# Reshaping an antibody interface against a small fungal protein

The starting design is an antibody Fv that sits across strands, loops and a helical patch of its target, a small secreted protein from leotiomyceta. Every structure and outcome here is a computed prediction, with no experiment behind it.

Target sequence: MRFFTTTVAIMAGLSASGSAFVIHTYSDEKCEKAVQKDVNIWDSSCADWIDGFKSFKIKTWGGKHQKAYFFAQGGCSSLPGAIDSGYVDSSTHDYKLGECNSYGDTSVNAVNSLAG

Starting design: VH: QVQLPESGPRLVKPSETLSLTCSVSGESITRNLVRWTWIRQHPGKGLEWIGNIKSHGKTNYSPSLKTRLTISIDTSKNQFYLRLNSATAADTAVYYCARHQAILVGPRSLYFVMDVWGQGTTVTVSS VL: DIVMTQSPLSLPVTPGEPASISCRSSQSLLLSSGYNDLDWYLQKPGQSPQLLIYLASNRFSGVPDRFSGSGSGTYFTLKISRVEAEDVGVYYCMQQYTIPYTFGQGTKVEIK

Antibody residues are marked HC (heavy chain) or LC (light chain), and unmarked residues belong to the target. Numbering runs sequentially along each chain.

In the heavy chain, HC L33 rests on the target's P80, A82, I83 and D84, while HC K54 and HC K58 form salt bridges with D84 and E99, respectively. HC L110 lies against Y69 and L79. The light chain gathers around H65, H93 and the terminal G116. This is the initial working design, against which substitutions are judged until a variant replaces it.

## Round 1: HC R35→G and LC T98→V

With HC R35→G and LC T98→V, predicted affinity is far lower, and both are dropped. Originally, the arginine hydrogen-bonds to the backbone of target S85, and the threonine to H93 and the S91 backbone. Glycine and valine have no polar side chain to do this, which may explain the loss. However, the variant cannot be placed reliably, and neither substitution can be singled out.

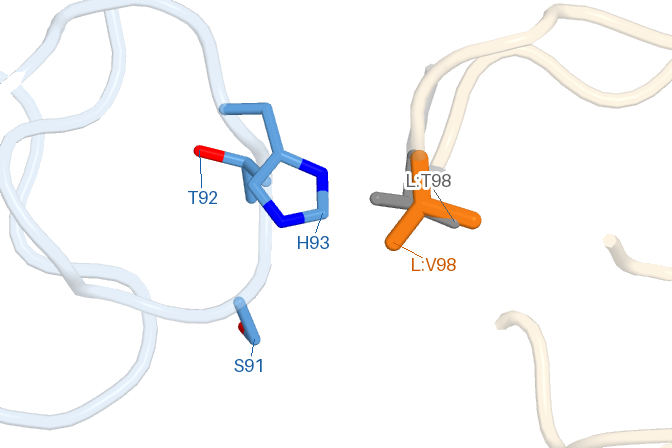
LC T98→V is overlaid on the earlier pose near target S91, T92 and H93, with the old side chain gray, the new one orange and target residues blue. Only one of the repeated predictions is pictured each time, with dashes for its possible hydrogen bonds; some don't hold up in repeat predictions, and the text doesn't count them.

## Round 2: HC N32→M and LC I99→H

Pairing HC N32→M with LC I99→H leaves predicted affinity about level, so the working design stands. Methionine leans on target I83 as asparagine does. Histidine keeps the H93 contact and adds hydrogen bonds to the T92 and H93 backbones. Losses elsewhere may offset these: HC L33 leaves P80, and LC S33 loses its bond to G116.

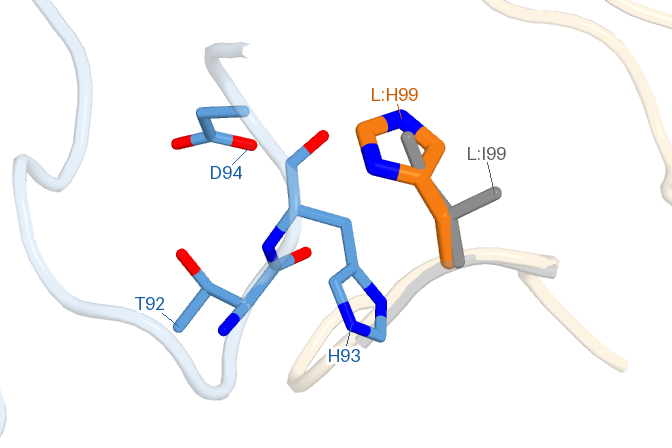
LC I99→H is shown beside target T92, H93 and D94.

## Round 3: HC S109→Y

HC S109→Y makes no appreciable difference to the modelled interface and is not kept. The serine, in CDR-H3, only grazes the target, whereas tyrosine hydrogen-bonds to Y87 and rests on G116. The contacts do not explain why this brings no gain.

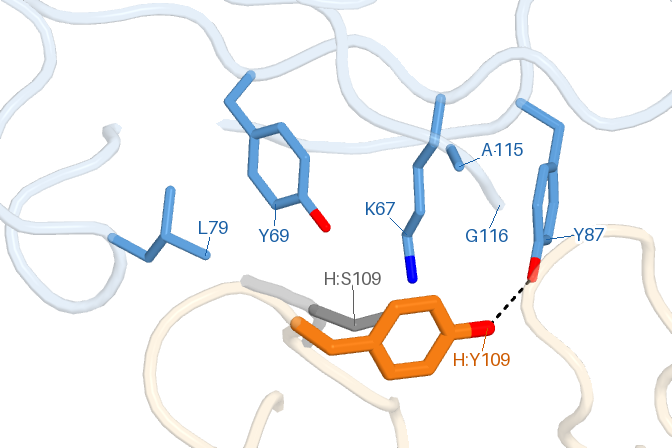
HC S109→Y appears with target residues including Y69, Y87 and G116.

## Round 4: LC S32→R

After LC S32→R, the modelled interface improves, and arginine enters the working design. Serine at this CDR-L1 position concentrates on target H65. The longer arginine hydrogen-bonds to Q66, lies against A115 and pairs its backbone with that of G116. Engaging this wider patch plausibly helps.

The effects also spread. HC N60 moves from K96 to T92 and H93, while LC Y97 and LC T98 give up hydrogen bonds to H65 and H93, respectively.

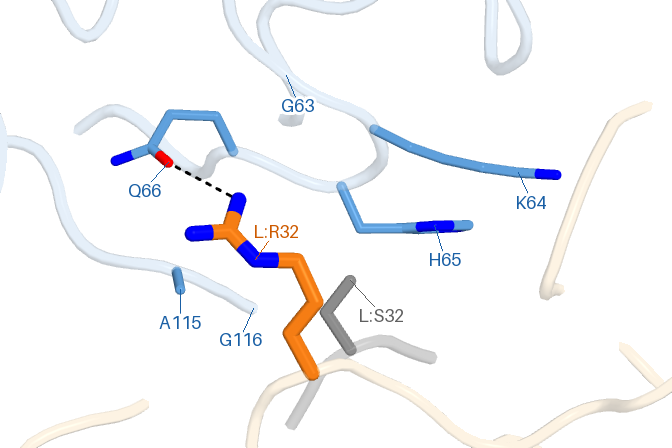
LC S32→R is drawn among target K64, H65, Q66, A115 and G116.

## Round 5: LC Y97→F

LC Y97→F lowers predicted affinity, so tyrosine stays. In CDR-L3, it covers target K64 and H65 and bonds to H65 through its backbone. Phenylalanine retains only the H65 packing. HC N60 also trades T92 and H93 for D94, and LC R32 gains a salt bridge to D43. Removing the hydroxyl seems to act indirectly, by changing how the antibody sits.

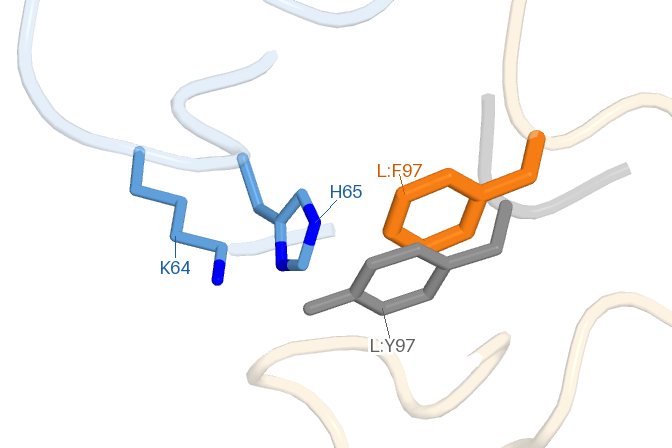
LC Y97→F is shown next to target K64 and H65.

## Round 6: HC L33→Y and LC Y97→A

When HC L33→Y accompanies LC Y97→A, the modelled interface deteriorates sharply, and the pair is discarded. No dependable binding arrangement emerges. Tyrosine may crowd the leucine's site on target P80, A82 and D84, while alanine removes the ring that covers K64 and H65. Either or both could be responsible.

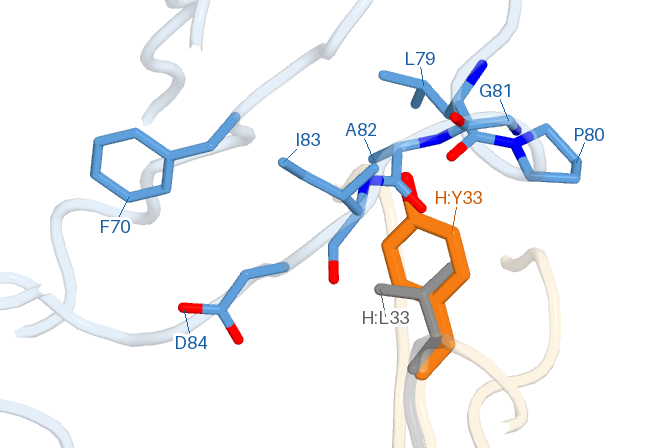
HC L33→Y is overlaid on the earlier pose near target P80, A82, I83 and D84.

## Round 7: HC R108→H and LC T98→N

HC R108→H with LC T98→N gives much the same predicted affinity, and neither is adopted. Arginine's packing on target L114 and threonine's bond to the S91 backbone both give way to glancing contacts. Those interactions therefore appear dispensable in this setting.

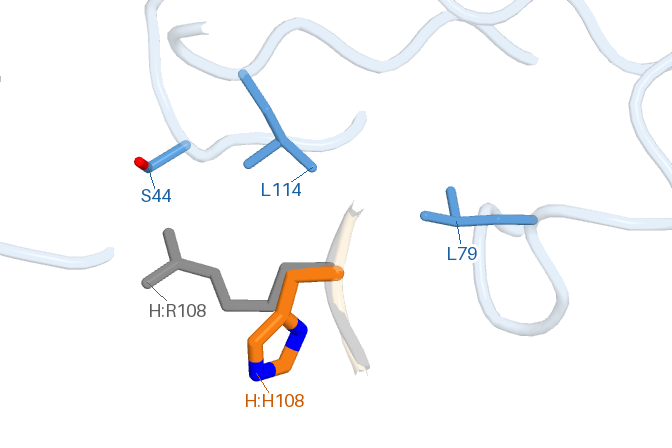
HC R108→H appears with target S44, L79 and L114.

## Round 8: LC D37→M

On its own, LC D37→M sends predicted affinity far lower, so aspartate remains. This CDR-L1 residue merely brushes target Y87, yet the methionine variant has no trustworthy placement. Direct contacts cannot account for that. The small acidic side chain may instead support the shape of the antibody's loops.

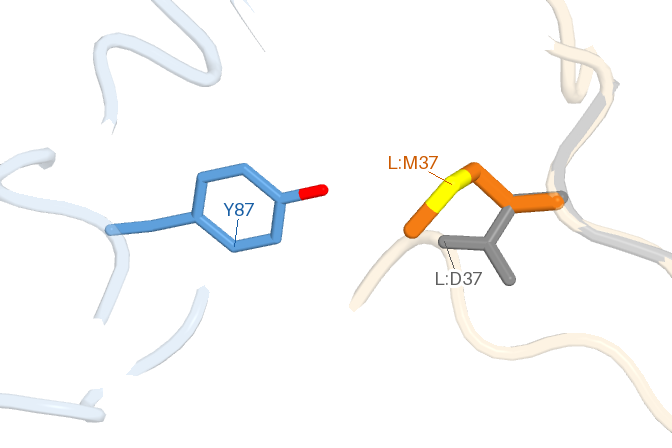
LC D37→M is overlaid on the earlier pose beside target Y87.

## Round 9: HC N32→Y and LC I99→Y

HC N32→Y and LC I99→Y together yield higher predicted affinity, and both are carried forward. HC Y32 keeps the contact with target I83 and adds a hydrogen bond to T106. LC Y99 still lies on T92 and H93 and gains a backbone bond with S91. Elsewhere, LC Y101 bonds to D94, although heavy-chain contacts with P80, D84 and T92 loosen.

Tyrosine's broad ring and polar tip may suit these partly polar surfaces, but the credit cannot be divided between the sites.

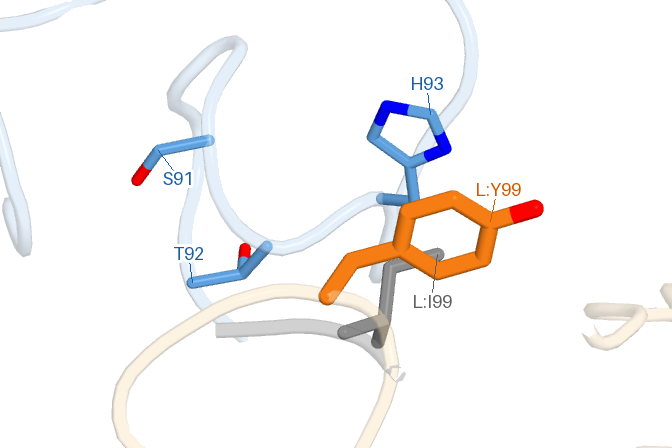
LC I99→Y is shown against target S91, T92 and H93.

## Round 10: HC N60→V

With HC N60→V, predicted affinity hardly moves, and the working design keeps asparagine. Valine preserves this CDR-H2 position's packing on target H93 but cannot reproduce the hydrogen bond to its backbone. The bond from LC Y101 to D94 also disappears, suggesting that neither is essential.

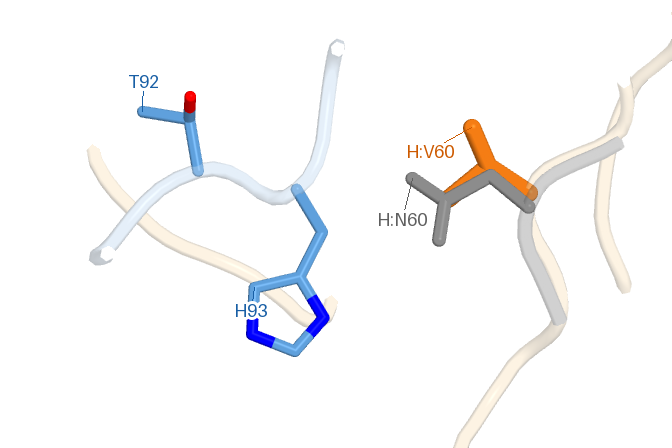
HC N60→V is drawn with target T92 and H93.

## Round 11: HC G106→S and HC S109→L

Combining HC G106→S and HC S109→L improves the modelled interface, and both join the working design. HC S106 skims target L79, where glycine has no stable contact, and HC L109 replaces a marginal contact with packing on G116. HC R108 gains a bond to S44, while HC L104 leaves L79 and LC R32 loses its backbone bond to G116.

Tyrosine also reaches G116 in round 3 without benefit, so that contact alone is an unlikely explanation. Leucine's shape, or a stiffer CDR-H3 once glycine is replaced, may contribute.

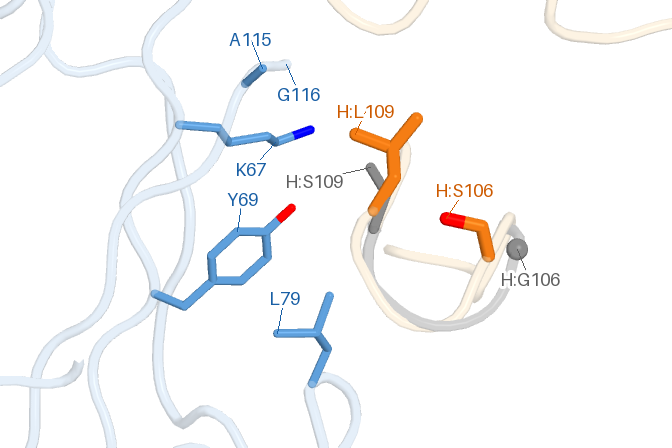
HC S109→L and HC G106→S appear with target K67, Y69, L79, A115 and G116.

## Round 12: HC L33→Y and LC Y99→W

Under HC L33→Y and LC Y99→W, the modelled interface deteriorates, so both are set aside. Tryptophan reproduces the contacts of LC Y99. HC Y33 gains a bond to the backbone of target L79 but loses leucine's packing on I83. Elsewhere, LC R32 pairs with D43 and HC R108 releases S44. Both variants containing HC Y33 fare worse, hinting that leucine fits better, though neither isolates that substitution.

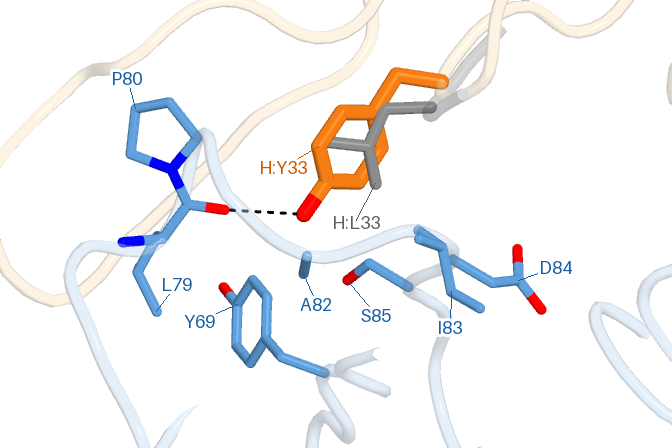
HC L33→Y is shown among target L79, P80, A82, I83, D84 and S85.

## Round 13: HC Y32→I and LC R32→N

HC Y32→I plus LC R32→N holds predicted affinity roughly steady, leaving the working design unchanged. Isoleucine keeps target I83 but loses the T106 bond. Asparagine gives up S19, retains K64, Q66 and A115, and adds H65 and G116. Polar contact with this patch may thus matter more than positive charge.

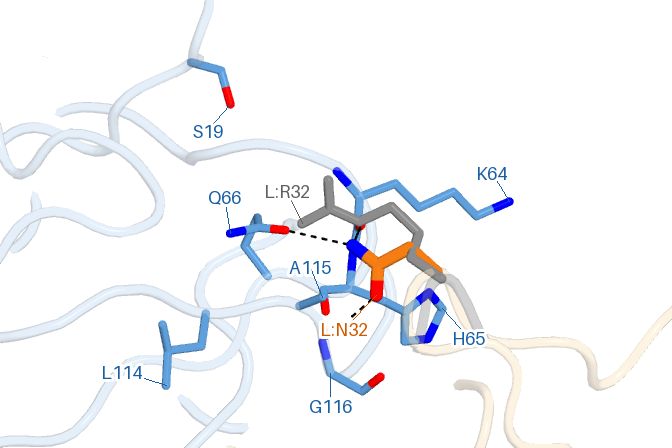
LC R32→N is drawn near target S19, K64, H65, Q66, A115 and G116.

## Round 14: HC H56→F and LC T98→S

Following HC H56→F and LC T98→S, the modelled interface is of similar quality, and neither is retained. Phenylalanine stays on target Y103, exchanging histidine's bond to that backbone for packing on G104. Serine likewise touches S91 without threonine's hydrogen bond. Packing may compensate for the missing bonds.

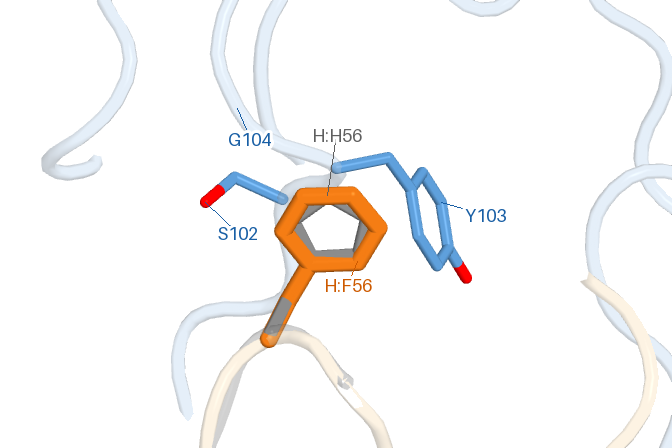
HC H56→F appears beside target S102, Y103 and G104.

## What the target wants from a binder

The best design is the one from round 11, carrying HC N32→Y, HC G106→S, HC S109→L, LC S32→R and LC I99→Y. Its predicted affinity is far higher than the starting design's.

Final design: VH: QVQLPESGPRLVKPSETLSLTCSVSGESITRYLVRWTWIRQHPGKGLEWIGNIKSHGKTNYSPSLKTRLTISIDTSKNQFYLRLNSATAADTAVYYCARHQAILVSPRLLYFVMDVWGQGTTVTVSS VL: DIVMTQSPLSLPVTPGEPASISCRSSQSLLLRSGYNDLDWYLQKPGQSPQLLIYLASNRFSGVPDRFSGSGSGTYFTLKISRVEAEDVGVYYCMQQYTYPYTFGQGTKVEIK

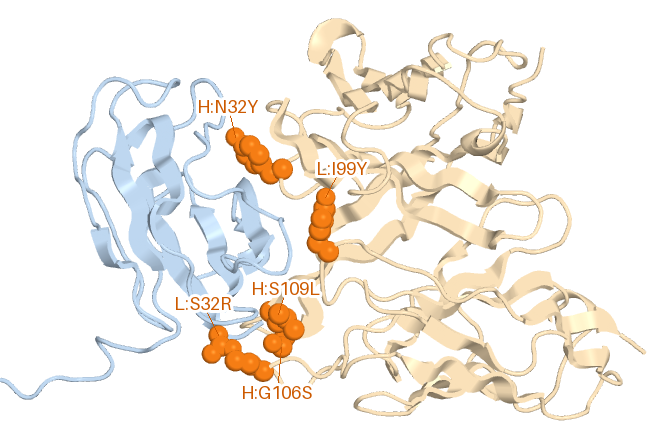
The whole final complex is shown with the target pale blue, the binder pale orange and side chains that differ from the start as orange spheres.

On the light chain, the predictions favor tyrosine at LC 97 against target K64 and H65, and a polar residue at LC 32 that reaches Q66 and A115. On the heavy chain, they favor keeping HC L33 on the patch around P80 and I83, and HC R35 beside S85 and D94, though this evidence comes from paired substitutions. Tyrosines at HC 32 and LC 99 help as a pair, as do HC S106 and HC L109. HC K54, HC K58 and HC L110 also supply charged and nonpolar contacts but remain untested.

HC 56, HC 60, HC 108 and LC 98 tolerate some variation. The predictions argue against removing the hydroxyl or ring of LC Y97, replacing LC D37 with methionine and, less certainly, putting tyrosine at HC 33 or glycine at HC 35.